Side-chain swaps in an antibody against stage III sporulation protein D

The target was stage III sporulation protein D from Eubacteriales: MNDYIEARVKEVAQYIIDTDATVREAAKKFGVGRNTIYLDITERLKEINPLMQAEISLILKSHKSEMHIRGGISTKSKFKGGQSL

The starting antibody Fv, numbered sequentially along each chain, was: VH: EVQLLESGGGVVQPGGSLRLSCAASGFTDDFYSMNWVRQAPGRGLEWVSAISMSSIVIYYADSVKGRFTISRDNSKNTLYLQMNSLRAEDTAVYYCAKLPLRYVLLSGENDDDYWGQGTLVTVSS VL: DIVMTQSPLSLPVTPGEPASISCRSSQSLLSRRGINRLDWYLQKPGQSPQLLIYLASNRYSGVPDRFSGSGSGTDFTLKISRVEAEDVGVYYCMQSLKYPYTFGQGTRLEIK

Structure prediction before any mutation:
Amino acid sequence: MNDYIEARVKEVAQYIIDTDATVREAAKKFGVGRNTIYLDITERLKEINPLMQAEISLILKSHKSEMHIRGGISTKSKFKGGQSL
Amino acid sequence: EVQLLESGGGVVQPGGSLRLSCAASGFTDDFYSMNWVRQAPGRGLEWVSAISMSSIVIYYADSVKGRFTISRDNSKNTLYLQMNSLRAEDTAVYYCAKLPLRYVLLSGENDDDYWGQGTLVTVSS
Amino acid sequence: DIVMTQSPLSLPVTPGEPASISCRSSQSLLSRRGINRLDWYLQKPGQSPQLLIYLASNRYSGVPDRFSGSGSGTDFTLKISRVEAEDVGVYYCMQSLKYPYTFGQGTRLEIK
Repeated sequence: MNDYIEARVKEVAQYIIDTDATVREAAKKFGVGRNTIYLDITERLKEINPLMQAEISLILKSHKSEMHIRGGISTKSKFKGGQSL
Repeated sequence: EVQLLESGGGVVQPGGSLRLSCAASGFTDDFYSMNWVRQAPGRGLEWVSAISMSSIVIYYADSVKGRFTISRDNSKNTLYLQMNSLRAEDTAVYYCAKLPLRYVLLSGENDDDYWGQGTLVTVSS
Repeated sequence: DIVMTQSPLSLPVTPGEPASISCRSSQSLLSRRGINRLDWYLQKPGQSPQLLIYLASNRYSGVPDRFSGSGSGTDFTLKISRVEAEDVGVYYCMQSLKYPYTFGQGTRLEIK
């Protein structure tokens, strides 16, 4: 893993921990693709700092649970899940 | 050995501007965020601003938003604070600080707490 | 902003006696993972602040074991089991849960 990618992975991870940001929000903030963010904060982060990855994992699970709640709501409205984070 | 040294403080009239610098040396880590913290004479500490390594993530205290701009030049290992529209309540000693990542400390890895000596800014009419 | 309130603001102590400083936050400092984002700093006379305790209860490197932190949520305590002359200074709690980070007013510890 080169130094540029490692630095980005650490910074993205810290941003998500500090703000409870979603993958989509982090992708927008850092100007990279969602898949890049997801790889950064899962596989790549696990190699760099497993403790930070464990914290991120909890945050991701929380966001996934909120998506399932949104997805289960009947959709008369174009509003995607009432209280998405 | 890590060293942080602030400069650029002085006396300025209300509405004036100053630019603070913080020269960093001796860092061996390739990732850190930098902070400005101020302390009015005889008063407590107030966090002012933070900037990430890439400068993509920046935060300000509400009291300085729109008037102060934090920046860094990693090629010179230097942190800056541009202060515009200064007010009497901005009078303080300004510290630059590298604060440790708390989760790194919990894992037992080194991530140190560093503060400069501070530089005094006086805003008086 | 999260308001941090310390008590007492002034703490004269006889050398060798214990000292205790309280810090309360206007909202819970627990992260989603249940980690308290509360730190303690000491500013000795004429010096910059230095970290003593991080995440409520962990001593920073080089801090003597007579210093301990406890508490959770909104109520936190810093204790010094036997105060020494070198402990003189102003103690601050700081929350790092949300920007802007905020400090308590400070507690000035002095030797009687």

All structures and binding changes described here were computed predictions, not laboratory measurements.

The first mutant combined heavy Val57→Ile with light Ser31→Asn. The valine had rested against target Tyr15 and Phe30, while the serine grazed target Glu55. The pair was predicted to destabilize the complex. Ile57 additionally reached target Lys29 as its neighbour, heavy Ile56, lost that contact, and Asn31 brushed target Asp20. Crowding may have been responsible, but neither swap was tested alone.

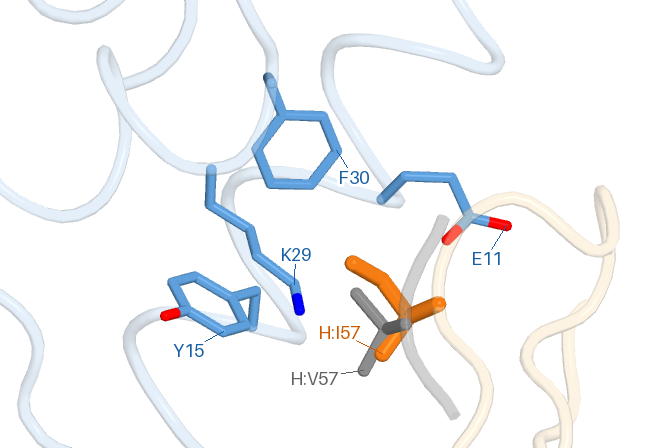
Heavy Val57→Ile beside target Tyr15, Lys29 and Phe30, with the old side chain gray, the new one orange and the target blue. Dashes in these pictures mark polar contacts in a single prediction; only those that persist from model to model count as bonds in the text.

The second mutant paired heavy Phe31→Gln with heavy Val57→Trp, replacing residues that had packed against target Lys10 and Glu11, and Tyr15 and Phe30, respectively. It was predicted to destabilize the complex greatly. No reliable pose emerged, so lost aromatic packing and an oversized tryptophan both remained possible causes.

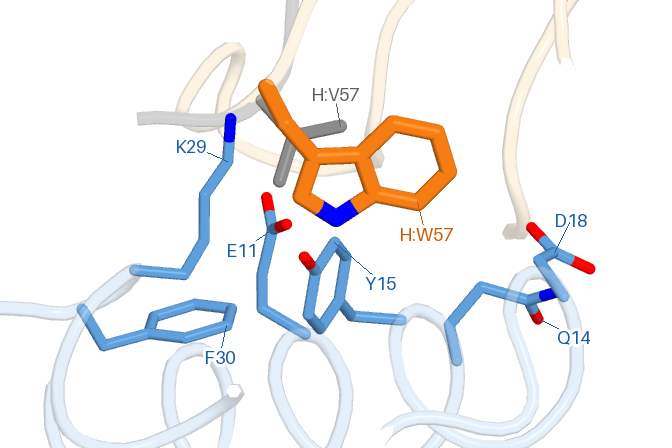
Heavy Val57→Trp with target Tyr15 and Phe30.

Next came heavy Met53→Trp and heavy Leu101→Lys. The methionine had only skimmed target Glu11, whereas the leucine lay against target Gln14. The prediction was a less stable complex. In a shifted pose, the Trp53 backbone hydrogen-bonded to target Gln14, Lys101 made only glancing contacts, and heavy Ile56 again left target Lys29. Losing the leucine's packing plausibly contributed.

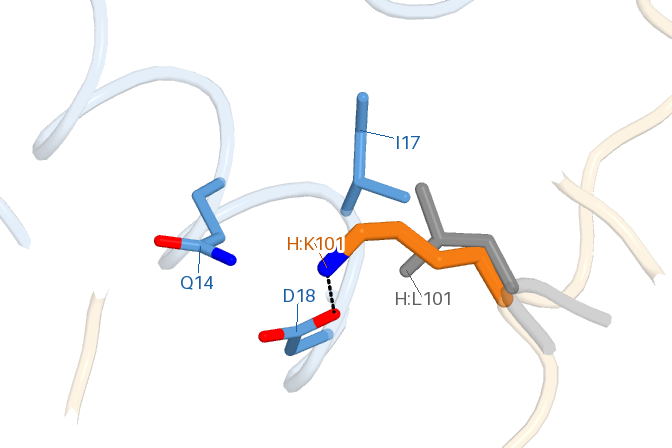
Heavy Leu101→Lys near target Gln14, Ile17 and Asp18, with the old binder laid onto the new pose.

Heavy Ile56→Gln altered the residue lying against target Lys29 and Phe30. This swap was predicted to destabilize the complex severely, and the antibody could not be placed with confidence. A polar amide was probably a poor partner for a phenyl ring and the hydrocarbon stem of a lysine.

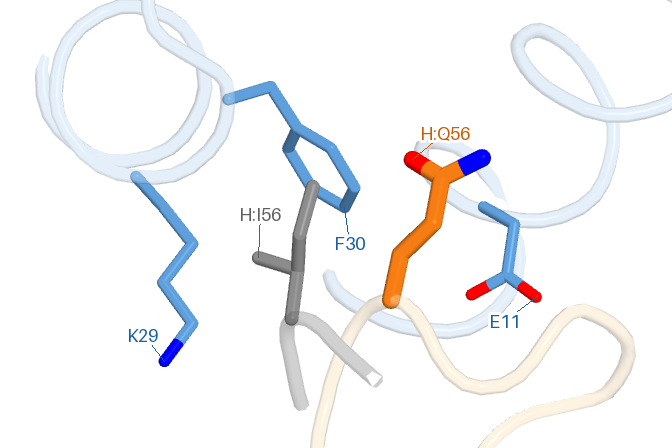
Heavy Ile56→Gln with target Glu11, Lys29 and Phe30.

Light Leu30→Val shortened a residue with no consistent target contact. It was predicted to destabilize the complex, leaving the starting design as the running best. The valine also stayed clear of the target, while heavy Phe31 lost its packing against target Lys10. Local contacts did not explain the result.

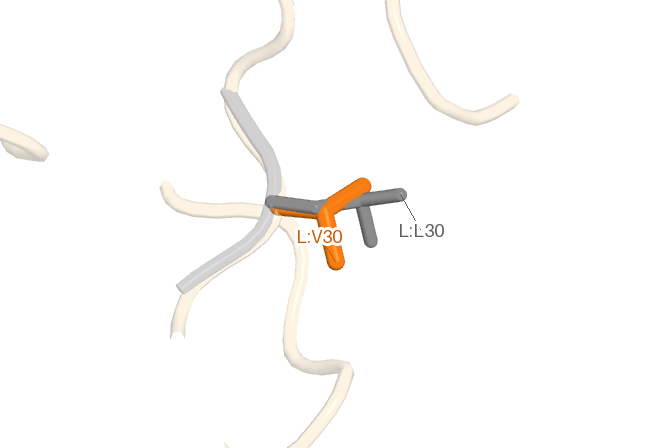
Light Leu30→Val, with the old binder laid onto the new pose and no target residue near enough to draw.

In light Arg37→Lys, the outgoing arginine had just reached target Ile17 and Asp18. The swap was predicted to stabilize the complex, and this mutant became the running best. Lysine kept the positive charge and only a faint contact with Ile17, so the contacts offered no clear reason for the gain.

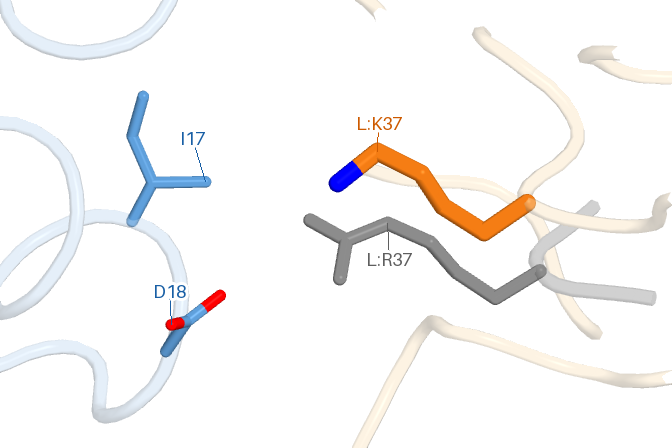
Light Arg37→Lys near target Ile17 and Asp18.

Light Arg32→Tyr replaced an arginine that formed a salt bridge with target Asp20, packed against target Leu58 and Ile59, and hydrogen-bonded to target Ser62 and, through its own backbone, Glu55. A large destabilization was predicted. Tyrosine retained the packing and hydrogen-bonded to Asp20, which suggested that a neutral hydrogen bond could not stand in for the charge pair.

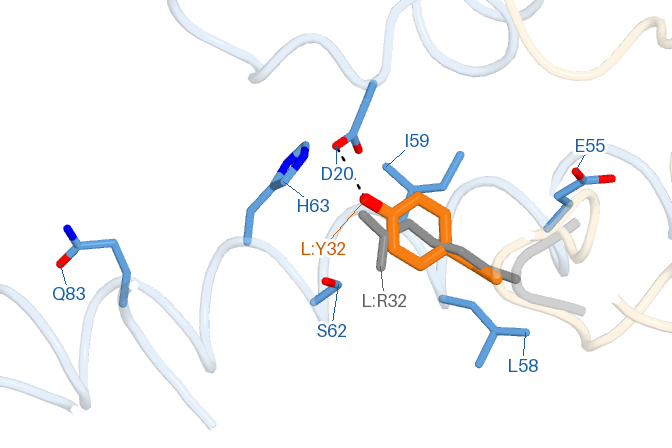
Light Arg32→Tyr among target Asp20, Leu58, Ile59 and Ser62.

Light Arg32→Asn exchanged the same salt-bridging arginine for a small amide. It was predicted to destabilize the complex greatly and gave no trustworthy pose. Asparagine presumably lacked both the charge and the reach this site needed.

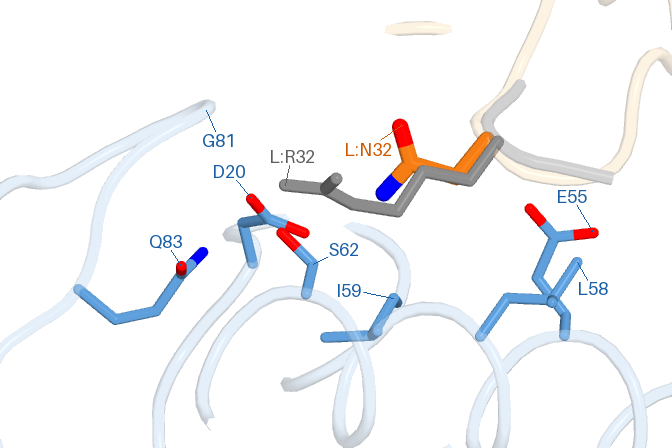
Light Arg32→Asn near target Asp20, Glu55 and Ile59, with the mutant laid onto the earlier design's pose.

Heavy Ile56→Ser returned to the residue packed against target Lys29 and Phe30. The complex was predicted to be far less stable. Serine hydrogen-bonded to target Glu11 instead, the pose moved, and heavy Val57 came away from target Tyr15. As with glutamine, polarity seemed a poor substitute for hydrophobic packing.

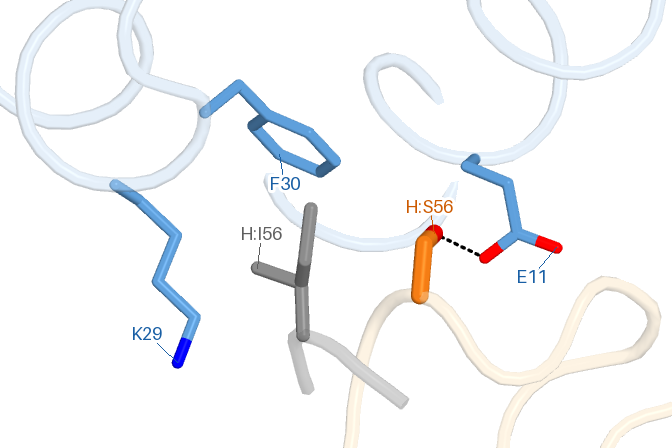
Heavy Ile56→Ser with target Glu11, Lys29 and Phe30.

Light Arg33→Met changed a residue that lay along target Ala54, Glu55 and Leu58, with its backbone hydrogen-bonded to Glu55. The swap was predicted to stabilize the complex and joined light Lys37 in the running best. Methionine kept the packing without the hydrogen bond, and heavy Phe31 gained contact with target Ala7. This arginine, unlike its neighbour, had apparently served mainly as a long, flexible chain against the helix.

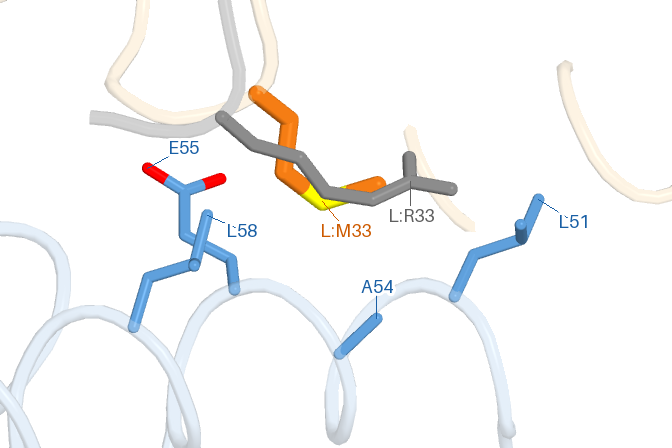
Light Arg33→Met beside target Ala54, Glu55 and Leu58.

Heavy Val104→Asn replaced a valine in marginal contact with target Asn49. Predicted stability was about the same, and the swap was not kept. The asparagine formed a hydrogen bond to Asn49, which perhaps only repaid the cost of taking both amides away from water.

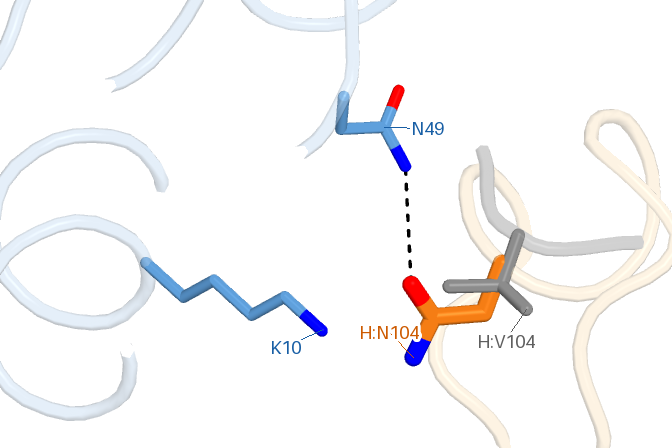
Heavy Val104→Asn near target Lys10 and Asn49.

Light Arg32→Asn then recurred, now beside light Met33, where the arginine paired with target Asp20 and packed against target Ile59. It was predicted to destabilize the complex, though less severely than before. Asparagine merely brushed target Leu58 and Ile59, again pointing to the value of the salt bridge.

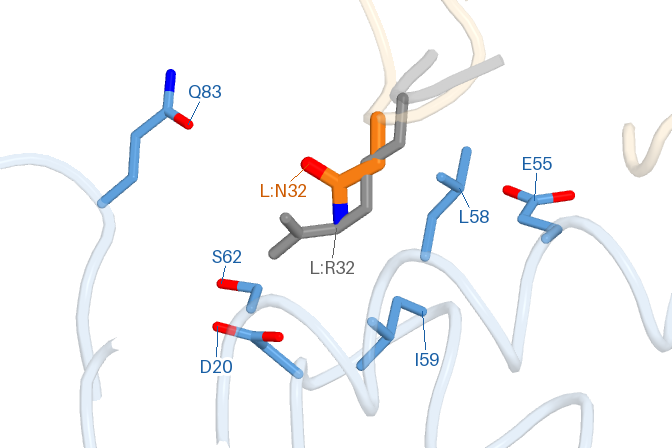
Light Arg32→Asn with target Asp20, Leu58 and Ile59.

Heavy Tyr103→Lys replaced a residue that contacted target Ile17, Leu51 and Met52 and hydrogen-bonded to target Glu55 and, by its backbone, Asn49. The mutant was predicted to leave stability essentially unchanged and was set aside. Lysine found no lasting contact, but heavy Arg102 settled against target Met52, possibly compensating.

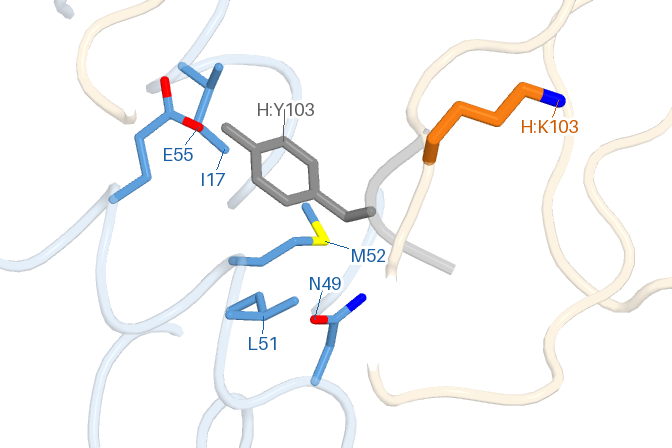
Heavy Tyr103→Lys among target Ile17, Leu51, Met52 and Glu55.

Heavy Leu106→Tyr enlarged a side chain resting on target Leu51. It was predicted neither to stabilize nor to destabilize the complex, so leucine stayed. The tyrosine covered target Leu51 and Met52 while heavy Tyr103 lost Leu51, suggesting that packing had simply been redistributed.

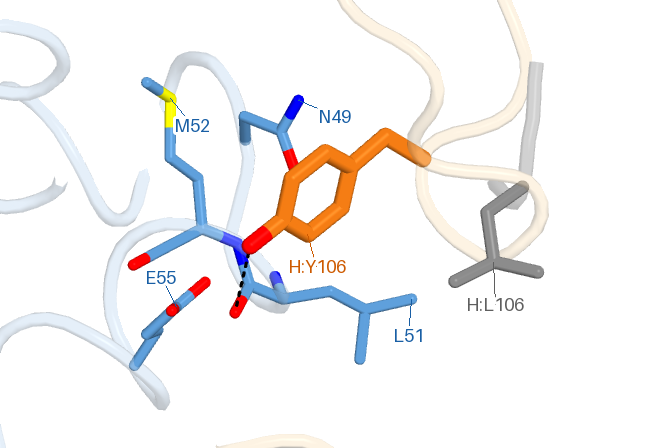
Heavy Leu106→Tyr beside target Leu51 and Met52.

Heavy Met53→Leu and heavy Val104→Ile came together, at positions that grazed target Glu11 and Asn49, respectively. Predicted stability hardly moved, and neither was carried forward. Both new side chains remained at the fringe of the target, which probably explained the indifference.

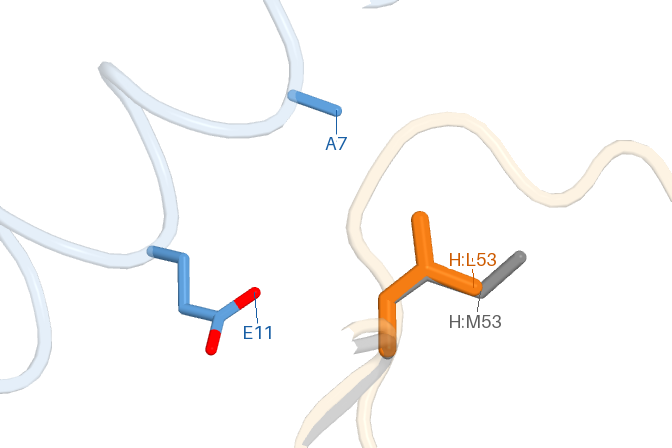
Heavy Met53→Leu near target Ala7 and Glu11.

Another mutant joined heavy Met53→Trp with heavy Asn110→Arg. The methionine had skimmed target Glu11, and the asparagine had no regular target partner. The pair was predicted to stabilize the complex and became the running best. In a shifted pose, Trp53 packed against target Tyr4, Ala7 and Glu11, hydrogen-bonding to Glu11 and the Ala7 backbone. Heavy Arg102 gained a salt bridge with target Asp18 and heavy Val104 met target Leu51, while heavy Tyr103 gave up its hydrogen bonds.

Tryptophan's broad ring and hydrogen-bond donor plausibly suited this helix face. However, although Arg110 made no persistent contact, the swaps were never separated, and Trp53 had also been part of a destabilizing pair with heavy Lys101.

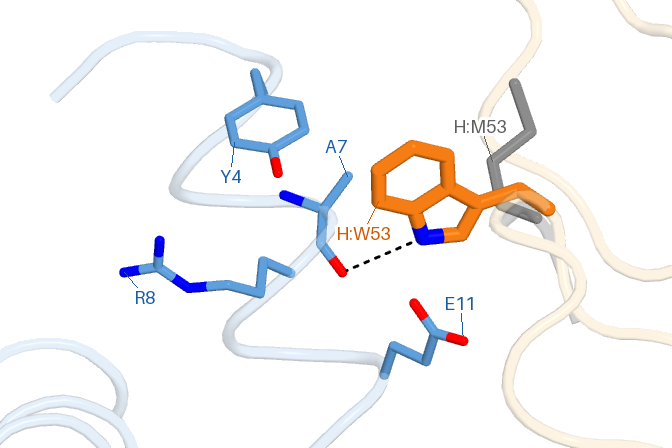
Heavy Met53→Trp with target Tyr4, Ala7 and Glu11.

Heavy Ile56→Phe put an aromatic ring where isoleucine had met target Lys29 and Phe30. It was predicted to destabilize the complex greatly. Phenylalanine still packed against Phe30 but traded its Lys29 packing for a backbone hydrogen bond, and heavy Trp53 lost its hydrogen bonds and its packing against target Ala7. Together with the glutamine and serine results, this suggested that shape mattered here as well as hydrophobicity.

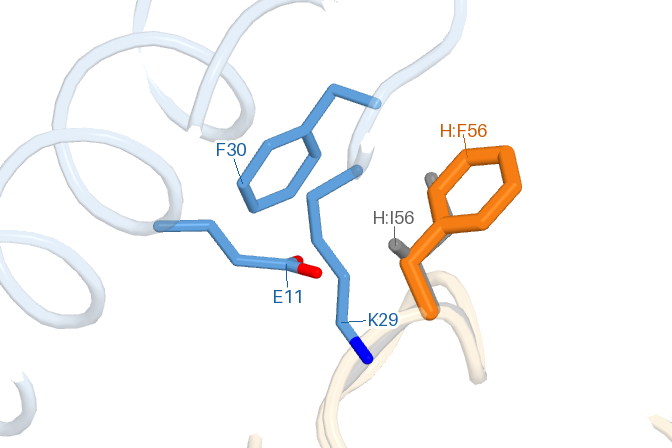
Heavy Ile56→Phe with target Glu11, Lys29 and Phe30.

The overall best design carried light Arg37→Lys, light Arg33→Met, heavy Met53→Trp and heavy Asn110→Arg. It was predicted to form a far more stable complex than the starting design, with a confidently modelled interface.

Its sequence was: VH: EVQLLESGGGVVQPGGSLRLSCAASGFTDDFYSMNWVRQAPGRGLEWVSAISWSSIVIYYADSVKGRFTISRDNSKNTLYLQMNSLRAEDTAVYYCAKLPLRYVLLSGERDDDYWGQGTLVTVSS VL: DIVMTQSPLSLPVTPGEPASISCRSSQSLLSRMGINKLDWYLQKPGQSPQLLIYLASNRYSGVPDRFSGSGSGTDFTLKISRVEAEDVGVYYCMQSLKYPYTFGQGTRLEIK

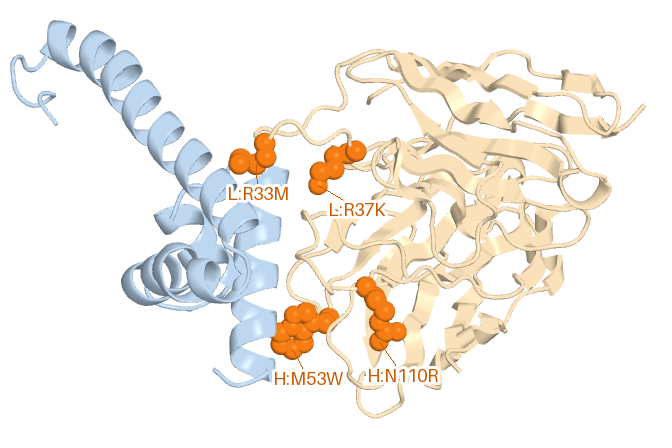
The whole final complex, with the target pale blue, the binder pale orange and side chains that differ from the start as orange spheres.

The predictions most clearly favored a branched, aliphatic isoleucine at heavy 56 against target Lys29 and Phe30, and a long, positive arginine at light 32 reaching target Asp20. Around these, the best model placed heavy Val57 against target Tyr15 and Phe30, heavy Ser52 and Ser54 in hydrogen bonds with target Glu11, and heavy Phe31 on the target's first helix. The predictions also favored methionine at light 33, lysine at light 37, and heavy Trp53 together with Arg110, whereas the swaps tried at heavy 103, 104 and 106 made little difference. They argued against polar or aromatic replacements at heavy 56, neutral ones at light 32 and valine at light 30 and, more tentatively because those swaps came in pairs, against extra bulk at heavy 57 or lysine at heavy 101.